Client: The target is the anti-sigma factor antagonist from Streptomyces.

Target sequence: MNPLAARGPHRVTLATRADCTVITLTGDMDLDHVGPLRTALQEACAAPTAPERVVIDLSRLDFCDSAGLNALLHARSLCEQHRRTLTLTDPGPQFYRLLRITGTDALFDLSYPGTPDGSPDAAR

Starting minibinder sequence: SVEEEYSRFIQSSVDEVRRRFPGLSRDDLFVVFALFATAQIHYRLGLGGATEDAIVERLRELMREEFPPSVTDEISDAVIEGARRVIEFVKERQ

Backbone model:
Amino acid sequence: MNPLAARGPHRVTLATRADCTVITLTGDMDLDHVGPLRTALQEACAAPTAPERVVIDLSRLDFCDSAGLNALLHARSLCEQHRRTLTLTDPGPQFYRLLRITGTDALFDLSYPGTPDGSPDAAR
Amino acid sequence: SVEEEYSRFIQSSVDEVRRRFPGLSRDDLFVVFALFATAQIHYRLGLGGATEDAIVERLRELMREEFPPSVTDEISDAVIEGARRVIEFVKERQ
């Protein structure tokens, strides 16, 4: 049994907090899984009562291909269009390497909220 | 969607490199994937005003940084050939 099968099509979850909307990505972000991310982003960005901050939690993201990366770049544009801010949190080392090689790390606001002061990696 | 077409083409291009050079490691193939994604993204978004030739020069720099010395010029040339095909694929869909 695929361990992610217990989550079924819920590889993308959305939770609204007082100060932000959190979209959590679990497993693979590829061709088959980018659709739910787009839907979640539309809900987070377009709803008139939605918080200004949108957070995409990458801590459970195992793999991201070019479809996933393009969906995240679209997320940046969509949030900007709707005057929302976008933060990507807890990128894993392979995903961060993908951002660095592609040169897209500078296009995203990256955060590691598990640090004591909420700042990026202490080695910065 | 167009993003889905880019992803399929990129994966197909990585698979062609894998078949042609079966000794490449998983990490080397991840780099190949990332380089094709770089070509697609830089051309599509015009990052740094990138032309095809400027993108190719950047990819050669990245290959020197990311590939071990065991990756030969033949492999690097094949990756550049693939990256140019990725860029052509994007051109046709814009």
């Amino acid at each position: 049994m695929n361990p992610l099968a217990a989550r079924g099509p819920h590889r993308v979850t959305l939770a609204t907090r007082a100060d932000c909307t959190v979209i959590t990505l679990t497993g693979d972000m590829d061709l088959d899984h980018v659709g739910p991310l787009r839907t979640a982003l539309q809900e987070a960005c377009a709803a008139p009562t939605a918080p200004e901050r949108v957070v995409i939690d990458l801590s459970r993201l195992d793999f991201c291909d070019s479809a996933g990366l393009n969906a995240l770049l679209h997320a940046r544009s969509l949030c900007e269009q709707h005057r929302r801010t976008l933060t990507l949190t807890d990128p894993g080392p392979q995903f961060y390497r993908l951002l660095r090689i592609t040169g897209t790390d500078a296009l995203f606001d990256l955060s590691y909220p598990g640090t004591p002061d909420g700042s990026p990696d202490a080695a910065r | 969607s167009v993003e889905e077409e880019y992803s399929r083409f990129i994966q197909s291009s990585v698979d062609e490199v894998r078949r042609r050079f079966p000794g490449l490691s998983r990490d080397d193939l991840f780099v190949v994937f990332a380089l094709f994604a770089t070509a697609q993204i830089h051309y599509r978004l015009g990052l740094g005003g990138a032309t095809e030739d400027a993108i190719v020069e950047r990819l050669r720099e990245l290959m020197r940084e990311e590939f071990p010395p065991s990756v030969t010029d033949e492999i690097s040339d094949a990756v550049i050939e693939g990256a140019r095909r990725v860029i052509e694929f994007v051109k046709e869909r814009q």

Consultant: All structures and binding effects discussed here are computational predictions, not experimental measurements.

Client: What does the binder substitution S7A do in the first round?

Consultant: Predicted binding is essentially unchanged, so S7 stays. In helix 1, serine hydrogen-bonds to the target's D65 and S66 and rests against L31 and A67. Alanine keeps only the A67 contact, suggesting those bonds add little.

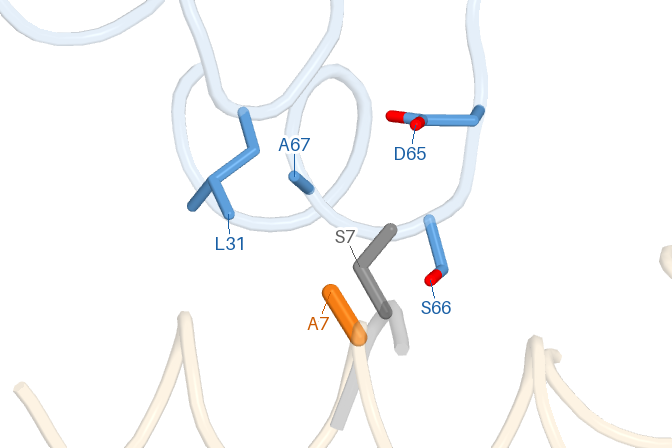
S7A near target L31, D65, S66 and A67, with the old side chain gray, the new one orange and target residues blue. Here and below, any dashes link polar atoms that lie close in one sampled model; some don't hold up in repeat predictions, and the text doesn't count them.

Client: What about S1Y, at the binder's N-terminus?

Consultant: It is predicted to improve binding and enters the working design. Serine has no lasting target contact, whereas tyrosine lies against the target's R38, which also gains a salt bridge with binder E4. Either interaction could contribute.

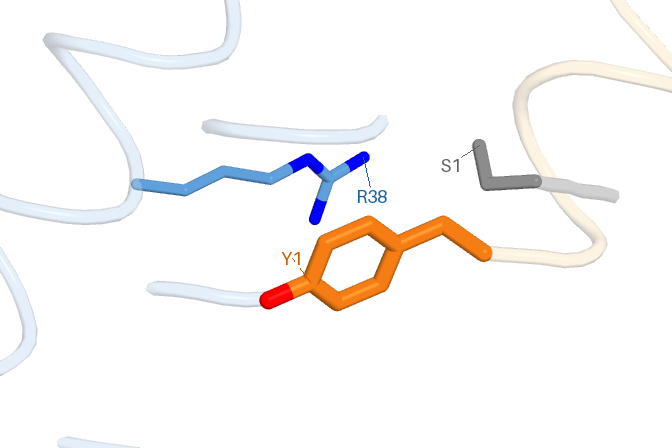
S1Y beside target R38.

Client: How does H42F fare in helix 2?

Consultant: The predicted effect is strongly negative, so H42 stays. Histidine hydrogen-bonds to the backbone of target T102; phenylalanine has no polar group and only grazes that residue. Losing the bond probably matters, although binder E4's bridge to target R38 also disappears.

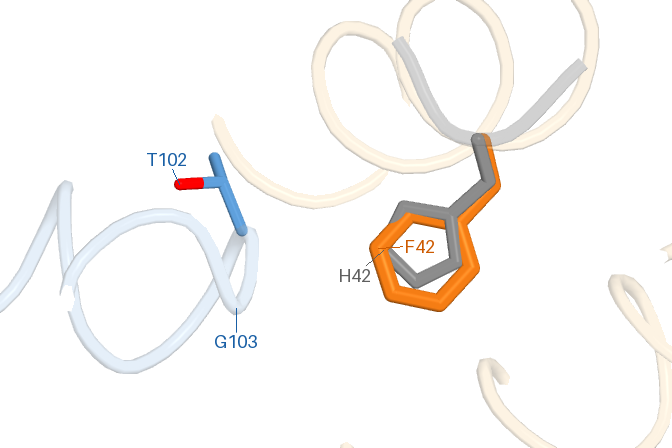
H42F with target T102 and G103.

Client: And Y1W/E4I together?

Consultant: The pair is predicted to weaken binding and is dropped. Tryptophan keeps the contact with target R38, adds A71 and H74, and hydrogen-bonds to H74. In helix 1, isoleucine still meets target L31 but cannot form glutamate's salt bridge to R38. That loss may outweigh the gains, though neither substitution is tested alone.

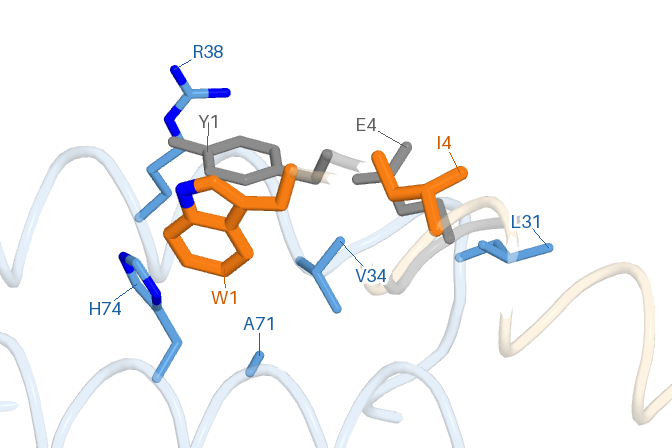
Y1W/E4I with target L31, R38, A71 and H74.

Client: What happens with E3D in helix 1?

Consultant: It is predicted to impair binding, so E3 remains. Glutamate rests against target N70, which the shorter aspartate scarcely reaches, and binder Y1 loses its contact with target R38. Side-chain length seems to matter here, since the charge is the same.

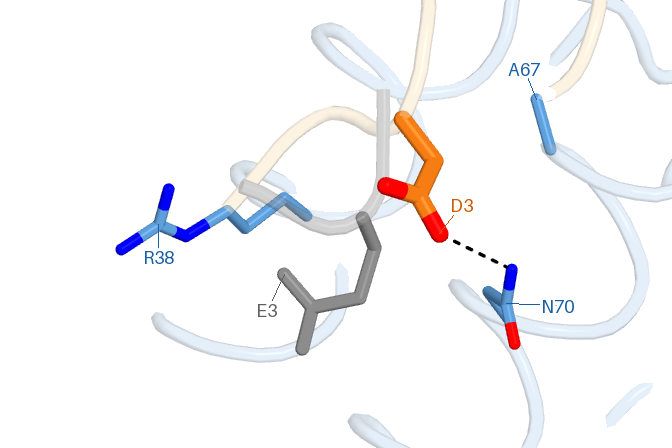
E3D with target R38, A67 and N70.

Client: What does Y1L/S7M do?

Consultant: It is predicted to weaken binding greatly and is discarded. Leucine contacts target R38, as tyrosine does. Methionine lies against target L31, D65, S66 and A67 but loses serine's current hydrogen bonds to S66 and the A67 backbone. Since alanine is tolerated, methionine's bulk or the loss of tyrosine is a likelier cause than the missing bonds.

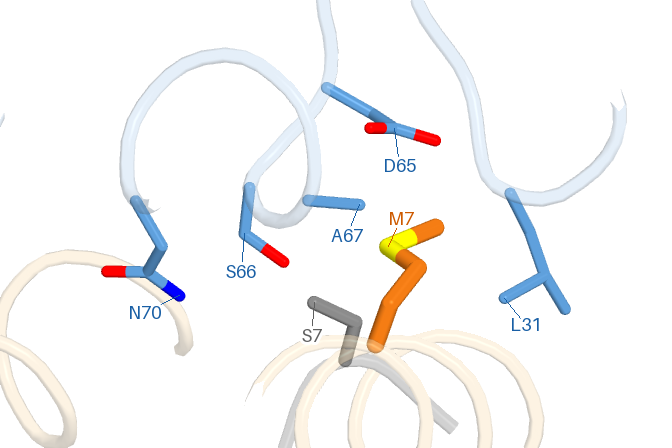
S7M with target L31, D65, S66 and A67.

Client: How about F30N/L47Y?

Consultant: The predicted effect is sharply negative, and neither is kept. In helix 2, F30 nestles against target Q94, R97 and L98, while asparagine meets only F63. Binder loop residue 47 just brushes target L107 either way. Binder D27 also loses its salt bridge to target R97, and binder Y1 and E4 lose packing contacts. Removing the F30 ring is the likely cause, though it is not isolated.

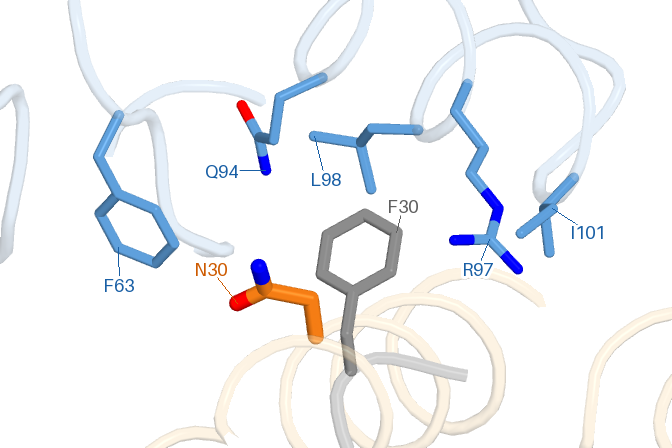
F30N with target F63, Q94, R97 and L98.

Client: And Q40M, in helix 2?

Consultant: This is predicted to impair binding severely, so Q40 stays. Glutamine hydrogen-bonds to target N70, whereas methionine hardly touches it. The target's amide appears to need a polar partner here.

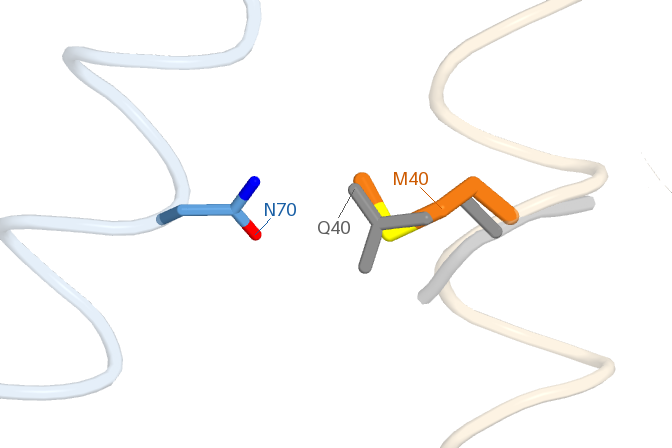
Q40M beside target N70.

Client: What comes of S13V/F33H?

Consultant: The predicted effect is positive, and both join the working design. In helix 2, F33 sits against target D65, S66 and L98; histidine keeps the D65 contact and hydrogen-bonds to S66. Binder A37 now meets S66 too, while binder E4 leaves target L31. Position 13, in helix 1, has no persistent target contact either way. A polar partner for S66 plausibly helps, but valine could contribute indirectly.

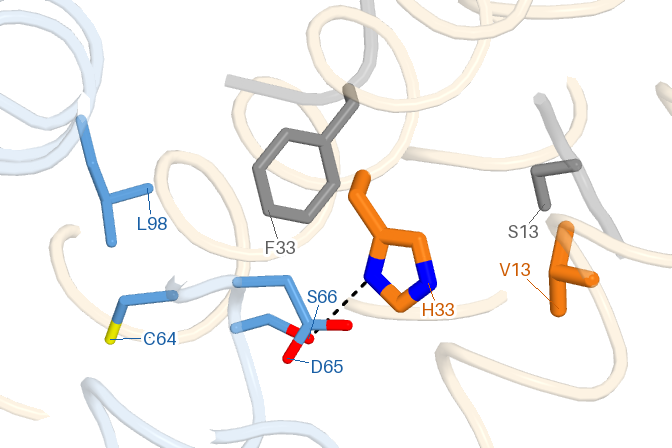
S13V/F33H with target C64, D65, S66 and L98.

Client: What is the outcome for L47F in the loop?

Consultant: The predicted effect is neutral, so L47 stays. Leucine skims target G103, and phenylalanine settles against L107, but the new hydrophobic contact brings no evident advantage.

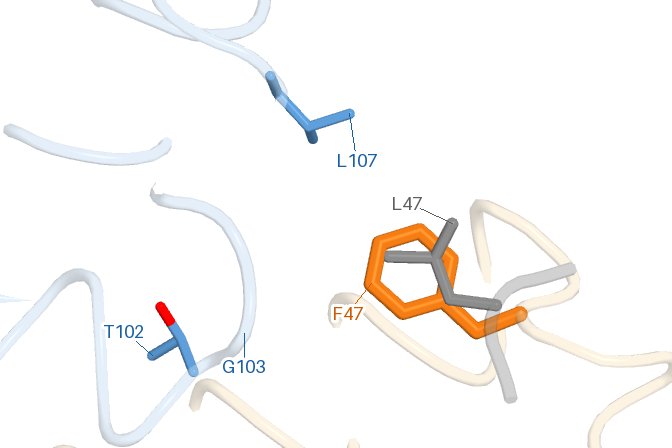
L47F with target T102, G103 and L107.

Client: How does A37D do in helix 2?

Consultant: It is predicted to weaken binding substantially and is rejected. Alanine simply rests against target S66; aspartate adds hydrogen bonds to its side chain and backbone. However, binder H33 loses its bond to S66, and binder Q40 its bond to target N70. The larger, charged residue may disrupt its neighbors.

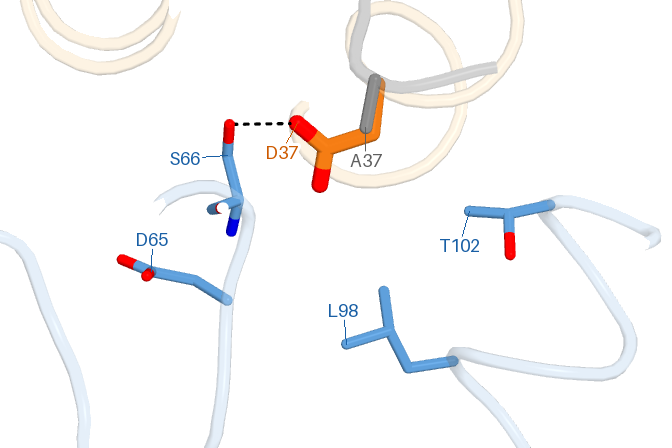
A37D with target D65, S66, L98 and T102.

Client: And H33D?

Consultant: It is predicted to strengthen binding and becomes part of the working design. Histidine already hydrogen-bonds to target S66, but aspartate bonds to both its side chain and backbone and fits against it. This apparently outweighs having the like charge of target D65 nearby.

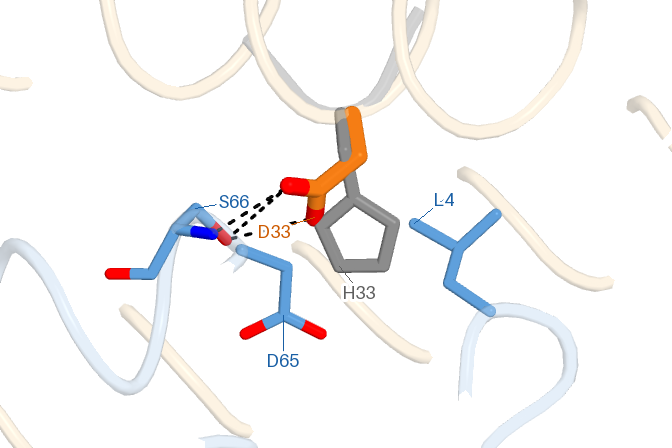
H33D with target L4, D65 and S66.

Client: What does S7D change?

Consultant: Predicted binding stays about level, so serine remains. Both residues touch target A67 and hydrogen-bond to N70. Aspartate adds a salt bridge to target R38, while binder R8 loses contact with target L31, so the changes may cancel.

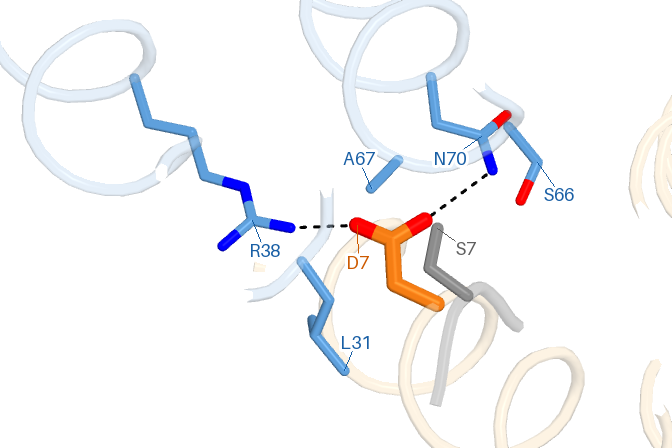
S7D with target L31, R38, A67 and N70.

Client: What about R26K in helix 2?

Consultant: There is no appreciable predicted effect, and R26 is retained. Neither positively charged side chain engages the target consistently.

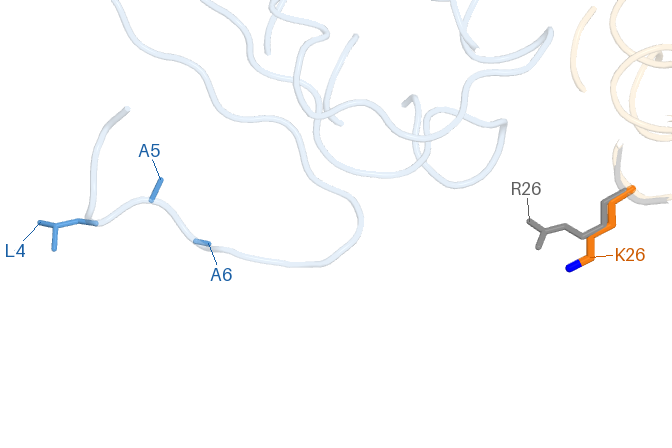
R26K with target L4, A5 and A6.

Client: And V14S in helix 1?

Consultant: This round is also predicted to be neutral, so V14 stays. Neither valine nor the smaller, polar serine holds a contact with the target.

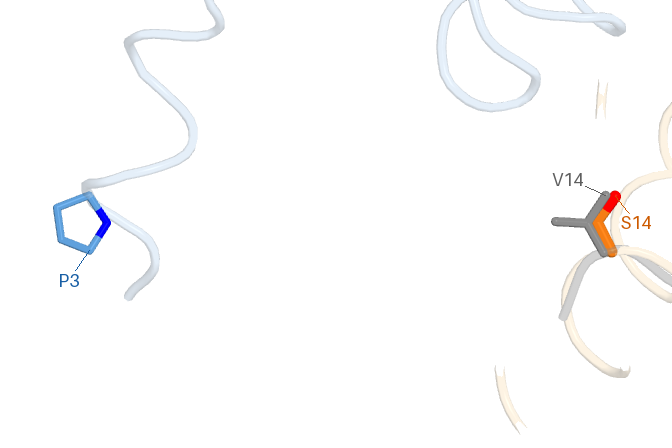
V14S with target P3.

Client: How does R26A/V31A fare in helix 2?

Consultant: Predicted binding is much the same, and the working design stands. Position 26 still lacks a stable target contact. V31 only grazes target R97 and I101, and alanine grazes just R97. Binder L62 loses its contact with I101 at no apparent cost.

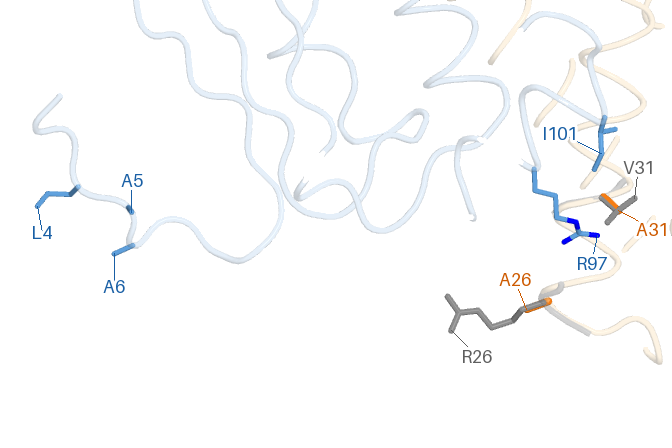
R26A/V31A with target L4, A5, A6, R97 and I101.

Client: Which design is best overall?

Consultant: The one carrying S1Y/S13V/F33D relative to the start. It is predicted to bind far better than the starting design, with a confidently modelled interface.

Its sequence is: YVEEEYSRFIQSVVDEVRRRFPGLSRDDLFVVDALFATAQIHYRLGLGGATEDAIVERLRELMREEFPPSVTDEISDAVIEGARRVIEFVKERQ

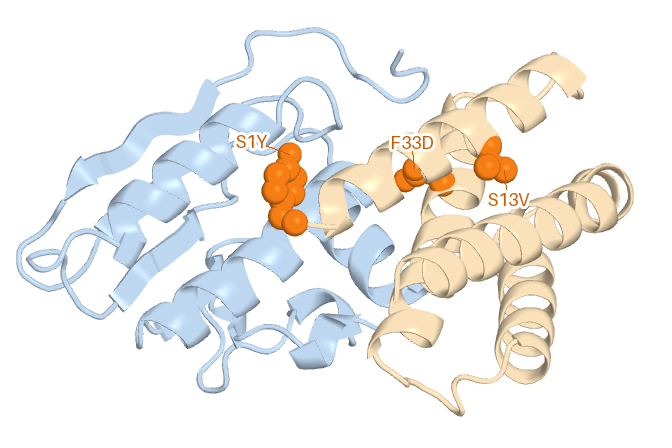
The final complex, with the target pale blue, the binder pale orange and the side chains that differ from the start as orange spheres.

Client: So what does this target want from a binder?

Consultant: The predictions favor an interface built on helix 2, with well-placed polar groups: D33 for target S66, Q40 for target N70, and H42 for the backbone of target T102. They also appear to favor aromatic F30 against target F63, Q94, R97 and L98.

Other modelled contacts involve positions that are never substituted, so their importance is untested. Hydrophobic binder I41 meets target L69, L73 and T104, binder A34 and T38 engage target I101, and acidic binder D27 and E66 pair with target R97, with E66 also reaching R100.

Near the binder's N-terminus, the predictions favor glutamate's reach at position 3 and tyrosine at position 1, although that ring ends up against target H74 rather than R38. Binder position 7 accepts serine, alanine or aspartate, while position 37 seems best kept small and uncharged.

The predictions argue against hydrophobic replacements for binder Q40 and H42, and against adding hydrogen bonds at the expense of neighboring ones. Extra contacts alone do not ensure better predicted binding.